An asparagine that follows a proline in a surface loop marks one side of this site, with stretches of β-strand alongside it. The target is an Hsp20/alpha crystallin family protein from Thermodesulfobacteriota, possibly a single domain of it, and the binder is a nanobody (VHH).

Target sequence: MARDWFWLSCRHEIDRLFDTLVHTAWGQAPGAAPAWSPAVDVVEEDDRYRIEMDLPGVETNDLNITAEPGALRIEGVRRRRLPGGGTRQHLSERPAGPFRRSFRLPSDADPNTVRARLRDGVLVVEIGKRG

Starting nanobody: QVQLVESGGGLVQAGGSLRLSCAASGIDFRKYYMAWYRQDPGKQRALVARINNNGYANYDDSVKGRFTISRDNAKNTVHLQMNSLKPEDTAVYYCNAENILSDDEYWGQGTQVTVSS

In silico complex, binder last:
């Protein structure tokens, strides 16, 4: 289940929890389970929300960001480079493969203002507030 | 080479309807947010309607209930159905494509919509 930063305090509102669970379950139903889950920070500023996500080794062409009222989805794939002939891999700990994070957005977040940039392995997503 | 080609503009009486179309080529259409802007002479382009890659639409308050934006990802097209047109809707209408992961933004050449009293 993806959490939005508005609900990270773990407050008890059963109807909203059920709505979140239904959205997350339906979004994951096709069997494309994420192979790893990128770490994120969520920051609220005076006029916007900002999400910073660690995506080392991920290329922009392998990312997709979708925003709607109350929801943001960030998904993509981190490709593993396989060793060439004549090499031996003695340890493989770096996660690779598909990833997906879904967020509940506050009601004042305007999905039509979403901007994002991936630099130095960090994705920054900004979402403006409507007045 | 990216191209956005608008069609469907023209002259119409107040209260009438027009349907604008925009055909996109040279982009991965499913990664782009599509929009219609309009521009009065001497002013900056103003957003009329936007539709994200999941089909969620947002409208300027002046056109809500009268205009409908839609997209067809199979044909790489976006449309603006304009109903109950007013003389204030007279403008050049531009198709816009924006990839929110980059600074990539593309514009069509524009199509004139003129609404007579």
């Amino acid at each position: 289940m993806a959490r939005d930063w508005f609900w990270l305090s773990c407050r008890h509102e059963i109807d909203r929890l059920f709505d979140t669970l239904v959205h997350t379950a339906w979004g994951q139903a096709p069997g494309a389970a994420p192979a790893w889950s990128p770490a994120v920070d969520v920051v609220e500023e005076d006029d916007r929300y900002r999400i910073e996500m660690d995506l080392p080794g991920v290329e922009t062409n392998d990312l997709n960001i979708t925003a709607e009222p109350g929801a943001l989805r960030i998904e993509g794939v981190r490709r593993r480079r396989l060793p060439g002939g004549g090499t031996r891999q003695h340890l493989s700990e770096r996660p690779a493969g598909p990833f997906r994070r879904s967020f509940r957005l506050p009601s004042d977040a305007d999905p039509n203002t979403v901007r994002a940039r991936l630099r130095d392995g960090v994705l920054v997503v900004e979402i403006g507030k409507r007045g | 080479q990216v191209q956005l080609v608008e069609s469907g503009g023209g002259l119409v009486q107040a209260g009438g309807s027009l349907r604008l179309s925009c055909a996109a080529s040279g982009i991965d259409f499913r990664k782009y947010y599509m929009a219609w802007y309009r521009q009065d002479p001497g002013k900056q382009r103003a957003l009329v309607a936007r539709i994200n890659n999941n089909g969620y639409a947002n409208y300027d308050d002046s056109v809500k209930g009268r205009f409908t934006i839609s997209r067809d990802n199979a044909k790489n097209t976006v449309h603006l159905q304009m109903n109950s047109l007013k003389p204030e809707d007279t403008a050049v209408y531009y198709c816009n494509a924006e990839n929110i992961l980059s600074d990539d933004e593309y514009w069509g050449q524009g199509t004139q919509v003129t609404v007579s009293s």

All structures and binding effects described here come from computer models, and none is a laboratory measurement. Residues are numbered sequentially along each chain, without an antibody numbering scheme.

In the starting model, the loop asparagine, target N112, meets R50 and N58 of the binder's CDR2, while the rest of that CDR reaches target N64 and T66 to P69. In CDR3, binder E98 forms a salt bridge with target R115, and I100 and L101 lie against a largely nonpolar patch. Each variant is made from the working design, the best so far, and compared with it. All mutations are in the binder.

The first variant carries I100A in CDR3. The isoleucine rests against target I65 and V114, and its backbone hydrogen-bonds to that of target A116. The variant comes out behind in the prediction, and the model cannot place it reliably. Alanine keeps the same backbone groups, so the likely cost is the lost hydrophobic bulk.

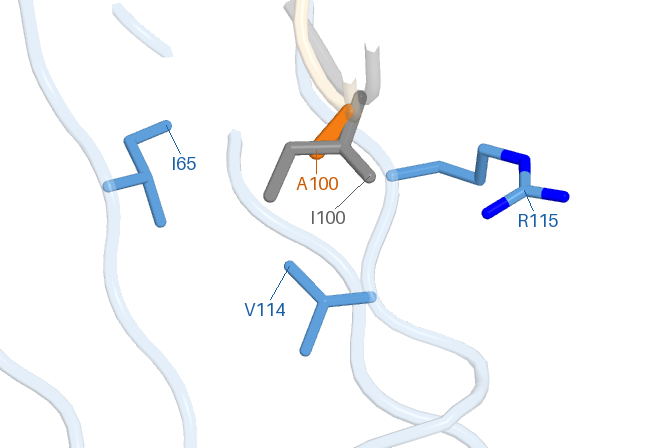
I100A beside target I65, V114 and R115, with the old side chain in gray, the new one in orange and target residues in blue. The close-ups each come from a single predicted structure, whose polar contacts are dashed; the text follows the consensus of the predictions, so the two can differ.

L101R changes the neighboring leucine, which sits against target T60, L63 and I65. In the prediction it comes out behind, with no dependable binding pose. A charged guanidinium group is probably a poor match for this mostly nonpolar surface.

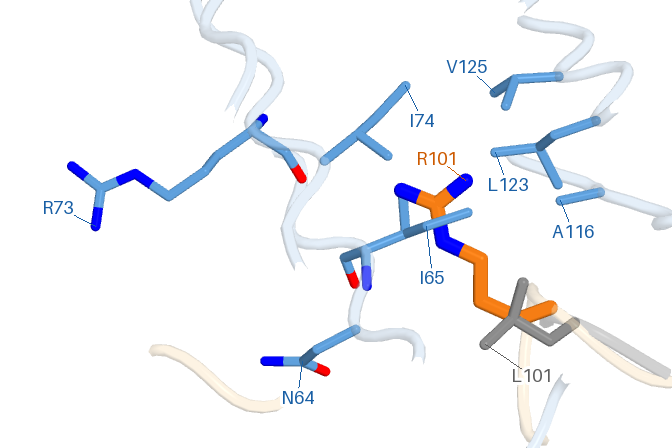
L101R laid onto the earlier design's pose, near target N64, I65, A116 and L123.

D28T replaces a CDR1 aspartate that has no lasting contact with the target. This variant comes out ahead in the prediction and becomes the working design. The threonine makes no steady contact either, but binder Y33 now lies against target V114, and binder N52 and N53 gain hydrogen bonds to target E68 and the I65 backbone, respectively. The benefit seems indirect, perhaps through the shape or charge of CDR1.

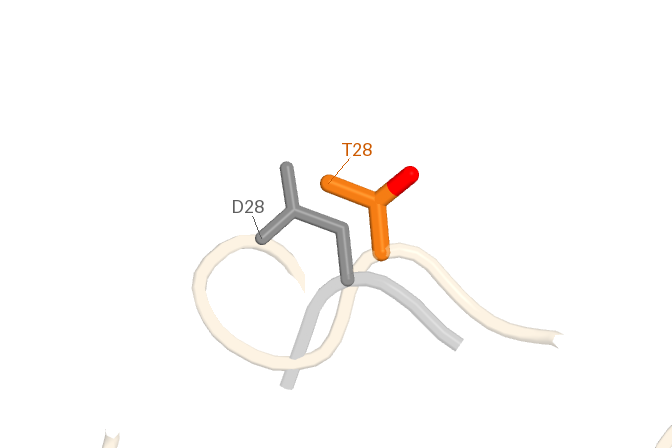
D28T, with no target residue close enough to be drawn.

N99A alters a CDR3 asparagine that also lacks a steady target contact. The prediction puts it far ahead, and it is carried forward alongside D28T. Alanine does not engage the target, but binder Y33 trades hydrogen bonds to the target backbone at I65 and A67 for one at V114, and settles against target N112. Binder N52 gains a hydrogen bond to N112, while binder K31 stops leaning on target N61. The smaller side chain may let the loops seat differently.

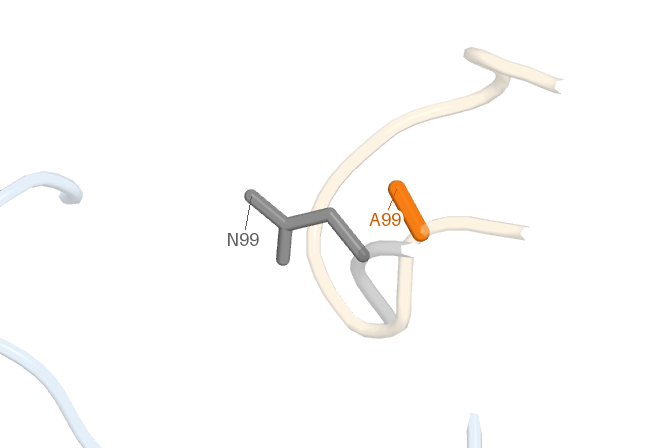
N99A, with no target residue within drawing distance.

S102G removes the side chain of a CDR3 serine whose backbone hydrogen-bonds to target R117. The variant comes out level in the prediction, so serine stays. Glycine pairs with the backbone of target A116 instead. Binder I100 loses a backbone bond to target R117 but gains contact with I65, and binder L101 meets R117. These exchanges appear to cancel.

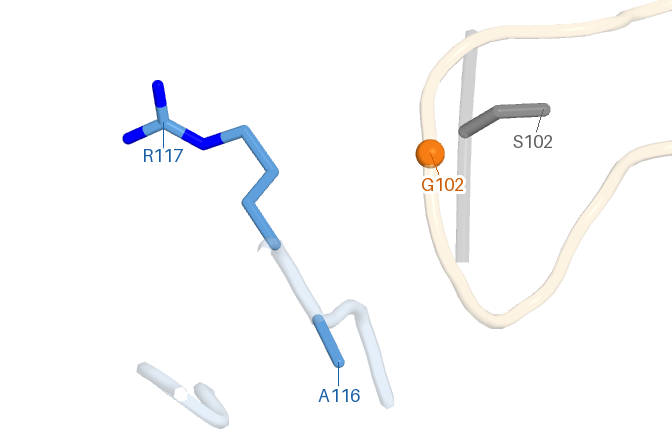
S102G beside target A116 and R117.

The next variant combines Y56W in CDR2 with I100V in CDR3. The tyrosine lies against target P69, P111 and N112, bonds to N112 through its backbone and hydrogen-bonds to R130. The isoleucine's backbone bonds to target A116 and R117. Together the mutations come out far behind in the prediction. Tryptophan keeps the proline contacts but loses N112 and R130, valine keeps only the A116 bond, and binder N52 loses its bond to N112. The thinner hydrogen-bond network may explain the result, though neither mutation can be blamed alone.

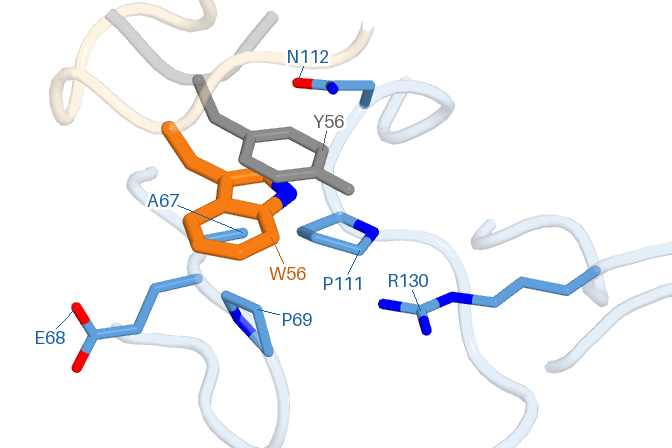
Y56W among target A67, E68, P69, P111, N112 and R130.

R50K and N54A are made together in CDR2. The arginine hydrogen-bonds to the backbone of target N112, and the asparagine touches target T66 and bonds to E68. The pair comes out ahead in the prediction, and both join the working design. Lysine preserves the backbone bond, alanine only grazes target T66, A67 and E68, and binder N58 loses its hold on N112. These contacts do not explain the gain, and the share of each mutation is unknown.

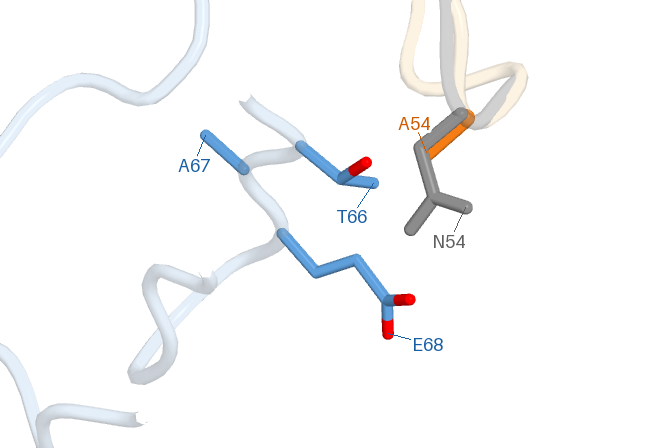
N54A beside target T66, A67 and E68.

K31R exchanges one basic residue for another in CDR1, where the lysine hydrogen-bonds to the backbone of target T60, N61 and L63. The prediction shows little difference, and lysine is retained. Arginine concentrates on target N61, lying against it and bonding to both its backbone and side chain, while binder K50 adds a backbone bond to target N112. Either long, positive hydrogen-bond donor seems to suit this loop.

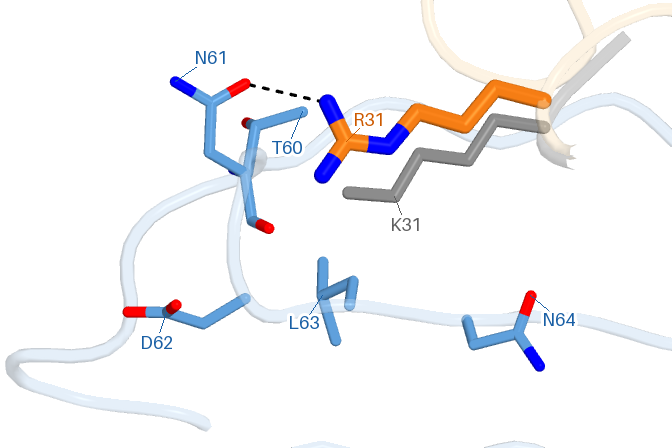
K31R beside the target stretch from T60 to N64.

N52H replaces the CDR2 asparagine that hydrogen-bonds to target N112 and to the backbone of target A67. It comes out far behind in the prediction. Histidine presses against target A67, P111 and N112 but makes neither bond, although binder Y33 gains one to the P111 backbone. The compact amide probably bridges the two target segments with a geometry the ring cannot reproduce.

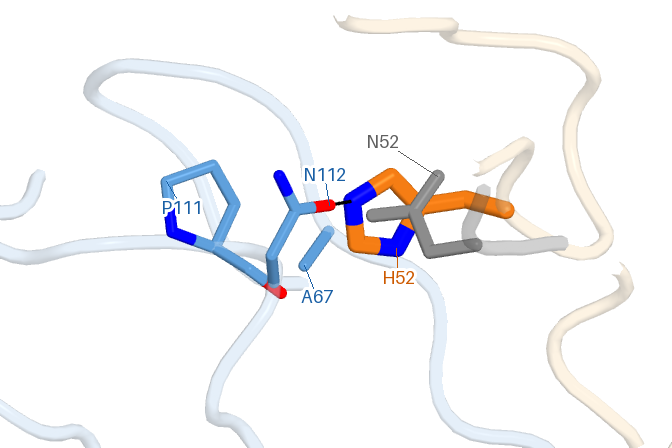
N52H among target A67, P111 and N112.

L101F puts an aromatic ring in place of the leucine, which now contacts target T60, L63, I65 and A116. The two designs come out about even in the prediction, and leucine remains. Phenylalanine covers the same residues and adds target N64, while a hydrogen bond to the target L63 backbone passes from binder K31 to R30. The patch apparently accepts a larger hydrophobic group without rewarding it.

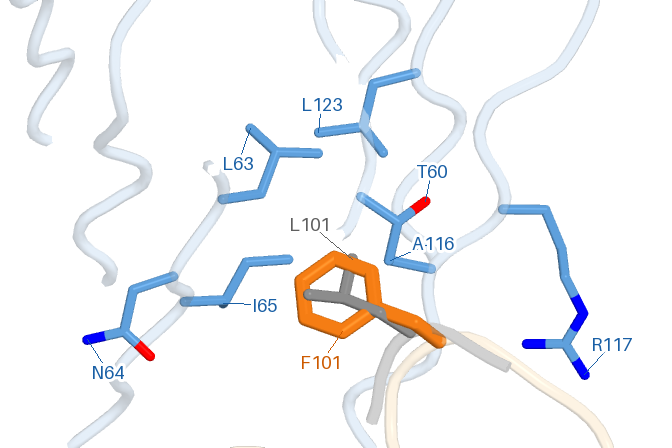
L101F with target T60, L63, N64, I65, A116, R117 and L123.

L101G strips away the side chain that covers target T60, L63, I65 and A116. This leaves the variant far behind in the prediction, without a pose that can be trusted. Glycine would leave the nonpolar patch uncovered and may also make CDR3 more flexible.

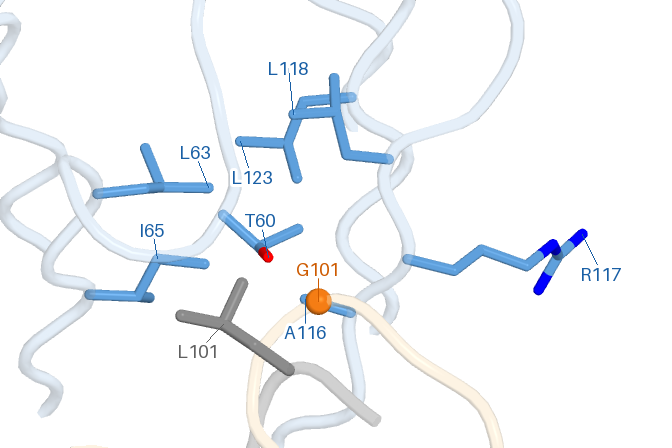
L101G with target T60, L63, I65, A116, R117, L118 and L123.

Y33Q changes the CDR1 tyrosine that lies across target N112 and V114 and hydrogen-bonds to the V114 backbone. In the prediction the variant comes out far behind. Glutamine keeps the hydrogen bond but not the close packing. Binder Y56 also loses its backbone bond to target N112, though binder N58 gains a bond to that residue. The hydrogen bond alone seems insufficient without the ring.

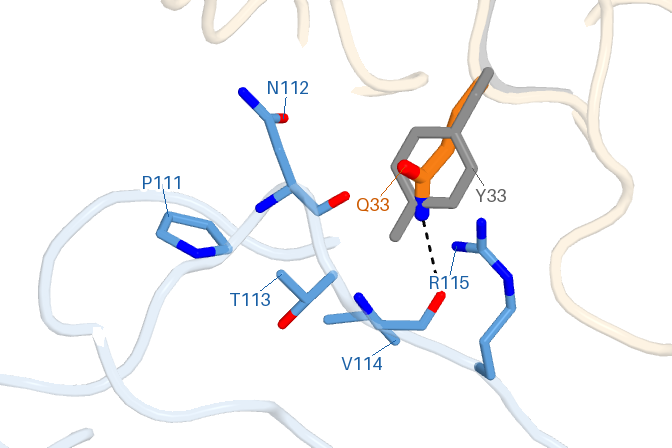
Y33Q beside the target stretch from P111 to R115.

Y56F and L101P are tested as a pair. The tyrosine contacts target P69, P111, N112 and R130, and the leucine covers the patch around target L63 and I65. The variant comes out far behind in the prediction, and its placement is uncertain. Phenylalanine lacks the hydroxyl that presumably bonds to target R130, while proline shortens the side chain and constrains the CDR3 backbone. Either or both could be responsible.

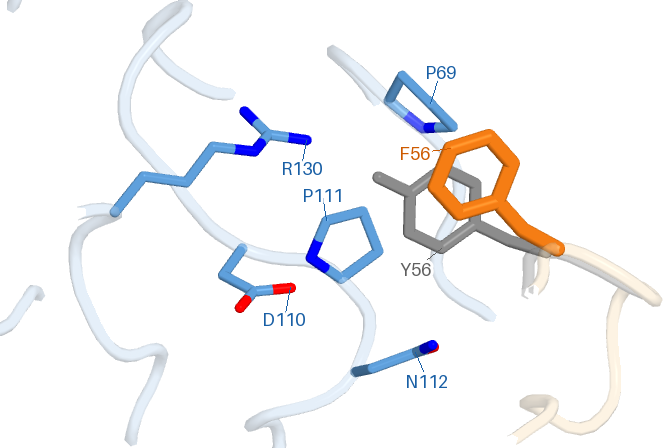
Y56F laid onto the earlier design's pose, near target P69, D110, P111, N112 and R130.

I100Y with L101R changes adjacent CDR3 residues. The isoleucine touches target I65 and pairs with the A116 backbone, and the leucine contacts both of these along with T60 and L63. The prediction places this variant far behind and yields no reliable pose. L101R alone was unfavorable in the starting design, so the charge probably contributes, and the effect of tyrosine cannot be separated out.

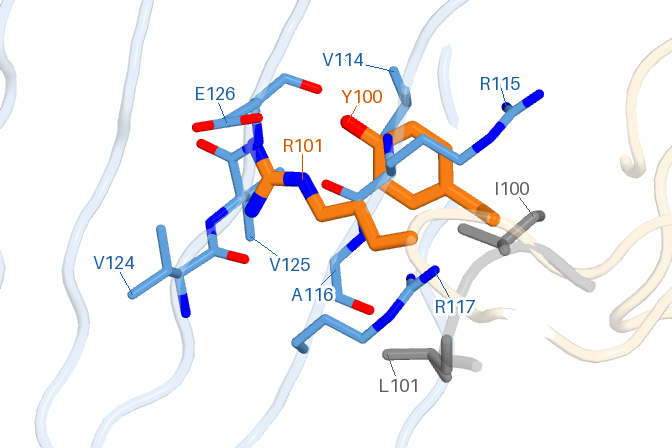
I100Y and L101R laid onto the earlier design's pose, near target V114 to R117 and V124 to E126.

L101K substitutes lysine for the leucine lying against target T60, L63, I65 and A116. It comes out far behind in the prediction. Lysine still touches target T60 and I65 and hydrogen-bonds to the backbone of T60 and L63, but binder K31 loses its bonds to those same residues. The new amine seems merely to take over the partners of K31, while covering less of the nonpolar patch.

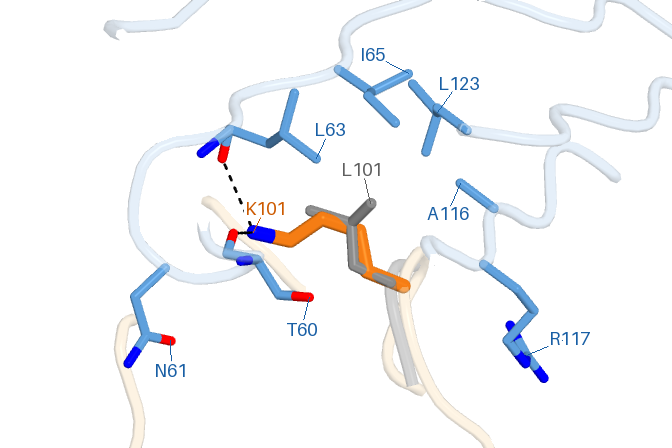
L101K with target T60, N61, L63, I65, A116, R117 and L123.

Y33N places a short amide where the tyrosine spans target N112 and V114 and bonds to the V114 backbone. The variant comes out behind in the prediction. Asparagine hardly reaches either residue. Binder K50 moves against target N112, and binder N52 exchanges its side-chain bond to N112 for one from its backbone and another to the target P111 backbone. These adjustments apparently fail to make up for the ring.

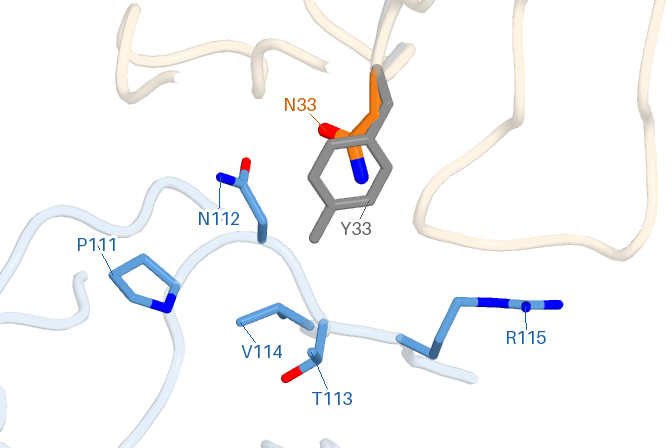
Y33N near target P111, N112, T113, V114 and R115.

R30K replaces a CDR1 arginine that hydrogen-bonds to target N64. The prediction is essentially unchanged, and arginine is kept. Lysine only brushes N64, which suggests that this bond contributes little.

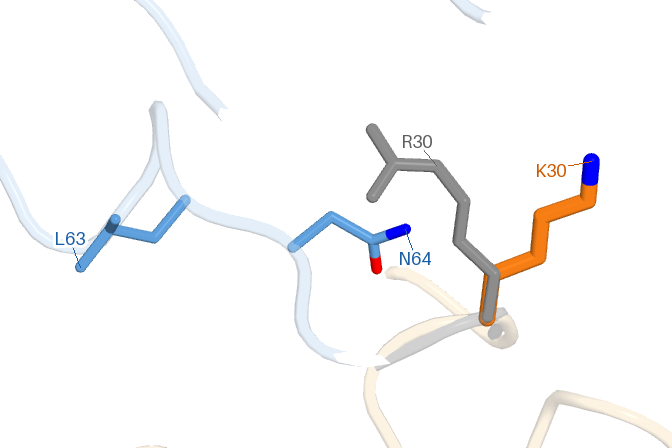
R30K beside target L63 and N64.

Y33S trades the tyrosine, with its contacts to target N112 and V114, for a small hydroxyl side chain. It comes out behind in the prediction. Serine makes no lasting contact, although binder N52 bonds to the target P111 backbone and binder N58 touches N112. Loss of the ring is again the likely cause, but the contacts do not clearly show why glutamine fares worse than the shorter residues.

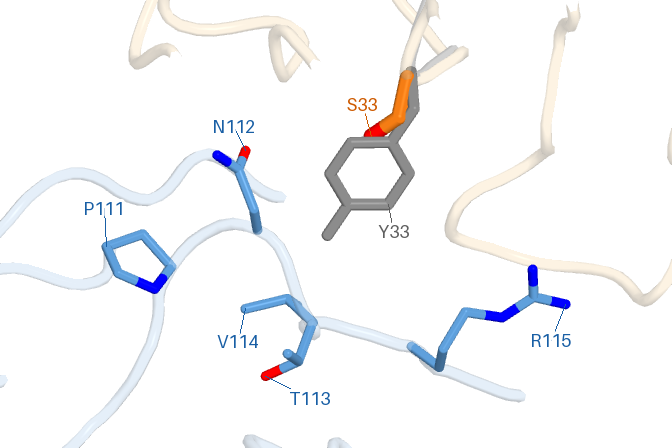
Y33S alongside target P111 to R115.

The best design overall carries D28T, R50K, N54A and N99A. It comes out far ahead of the starting nanobody in the prediction, and its interface is modelled with confidence.

Final nanobody: QVQLVESGGGLVQAGGSLRLSCAASGITFRKYYMAWYRQDPGKQRALVAKINNAGYANYDDSVKGRFTISRDNAKNTVHLQMNSLKPEDTAVYYCNAEAILSDDEYWGQGTQVTVSS

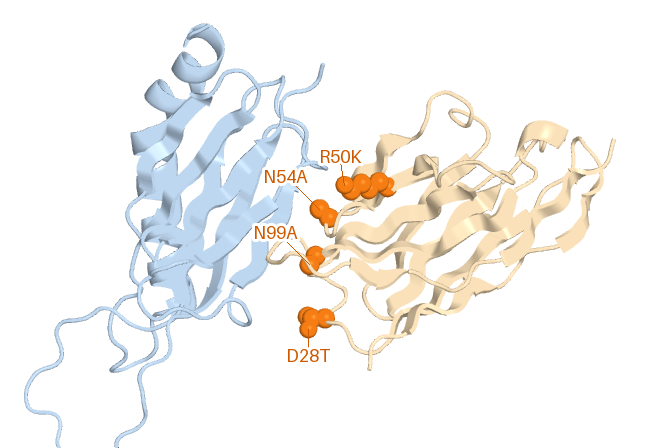
The whole final complex, with the target in pale blue, the binder in pale orange and the side chains that differ from the start as orange spheres.

Against this target, the predictions favor a sizeable hydrophobic side chain at binder position 101, either leucine or phenylalanine, to cover target T60, L63, I65 and A116. Next to it they favor isoleucine at 100, whose backbone pairs with target A116. Around target N112 they favor the ring of binder Y33 and the small amide of binder N52. Binder Y56 lies against the target prolines and bonds to R130, although it was only ever changed together with another residue. Lysine or arginine serves at binder position 31. Binder E98 and D103 form salt bridges with target R115 and R117, but their importance is untested.

Away from the main contacts, the predictions prefer threonine at binder position 28 and alanine at 99, and they favor K50 and A54 as a pair. Positions 30 and 102 tolerate the substitutions tried. The changes they disfavor are a positive charge or glycine at 101, alanine at 100, histidine at 52, and a nonaromatic polar residue in place of Y33.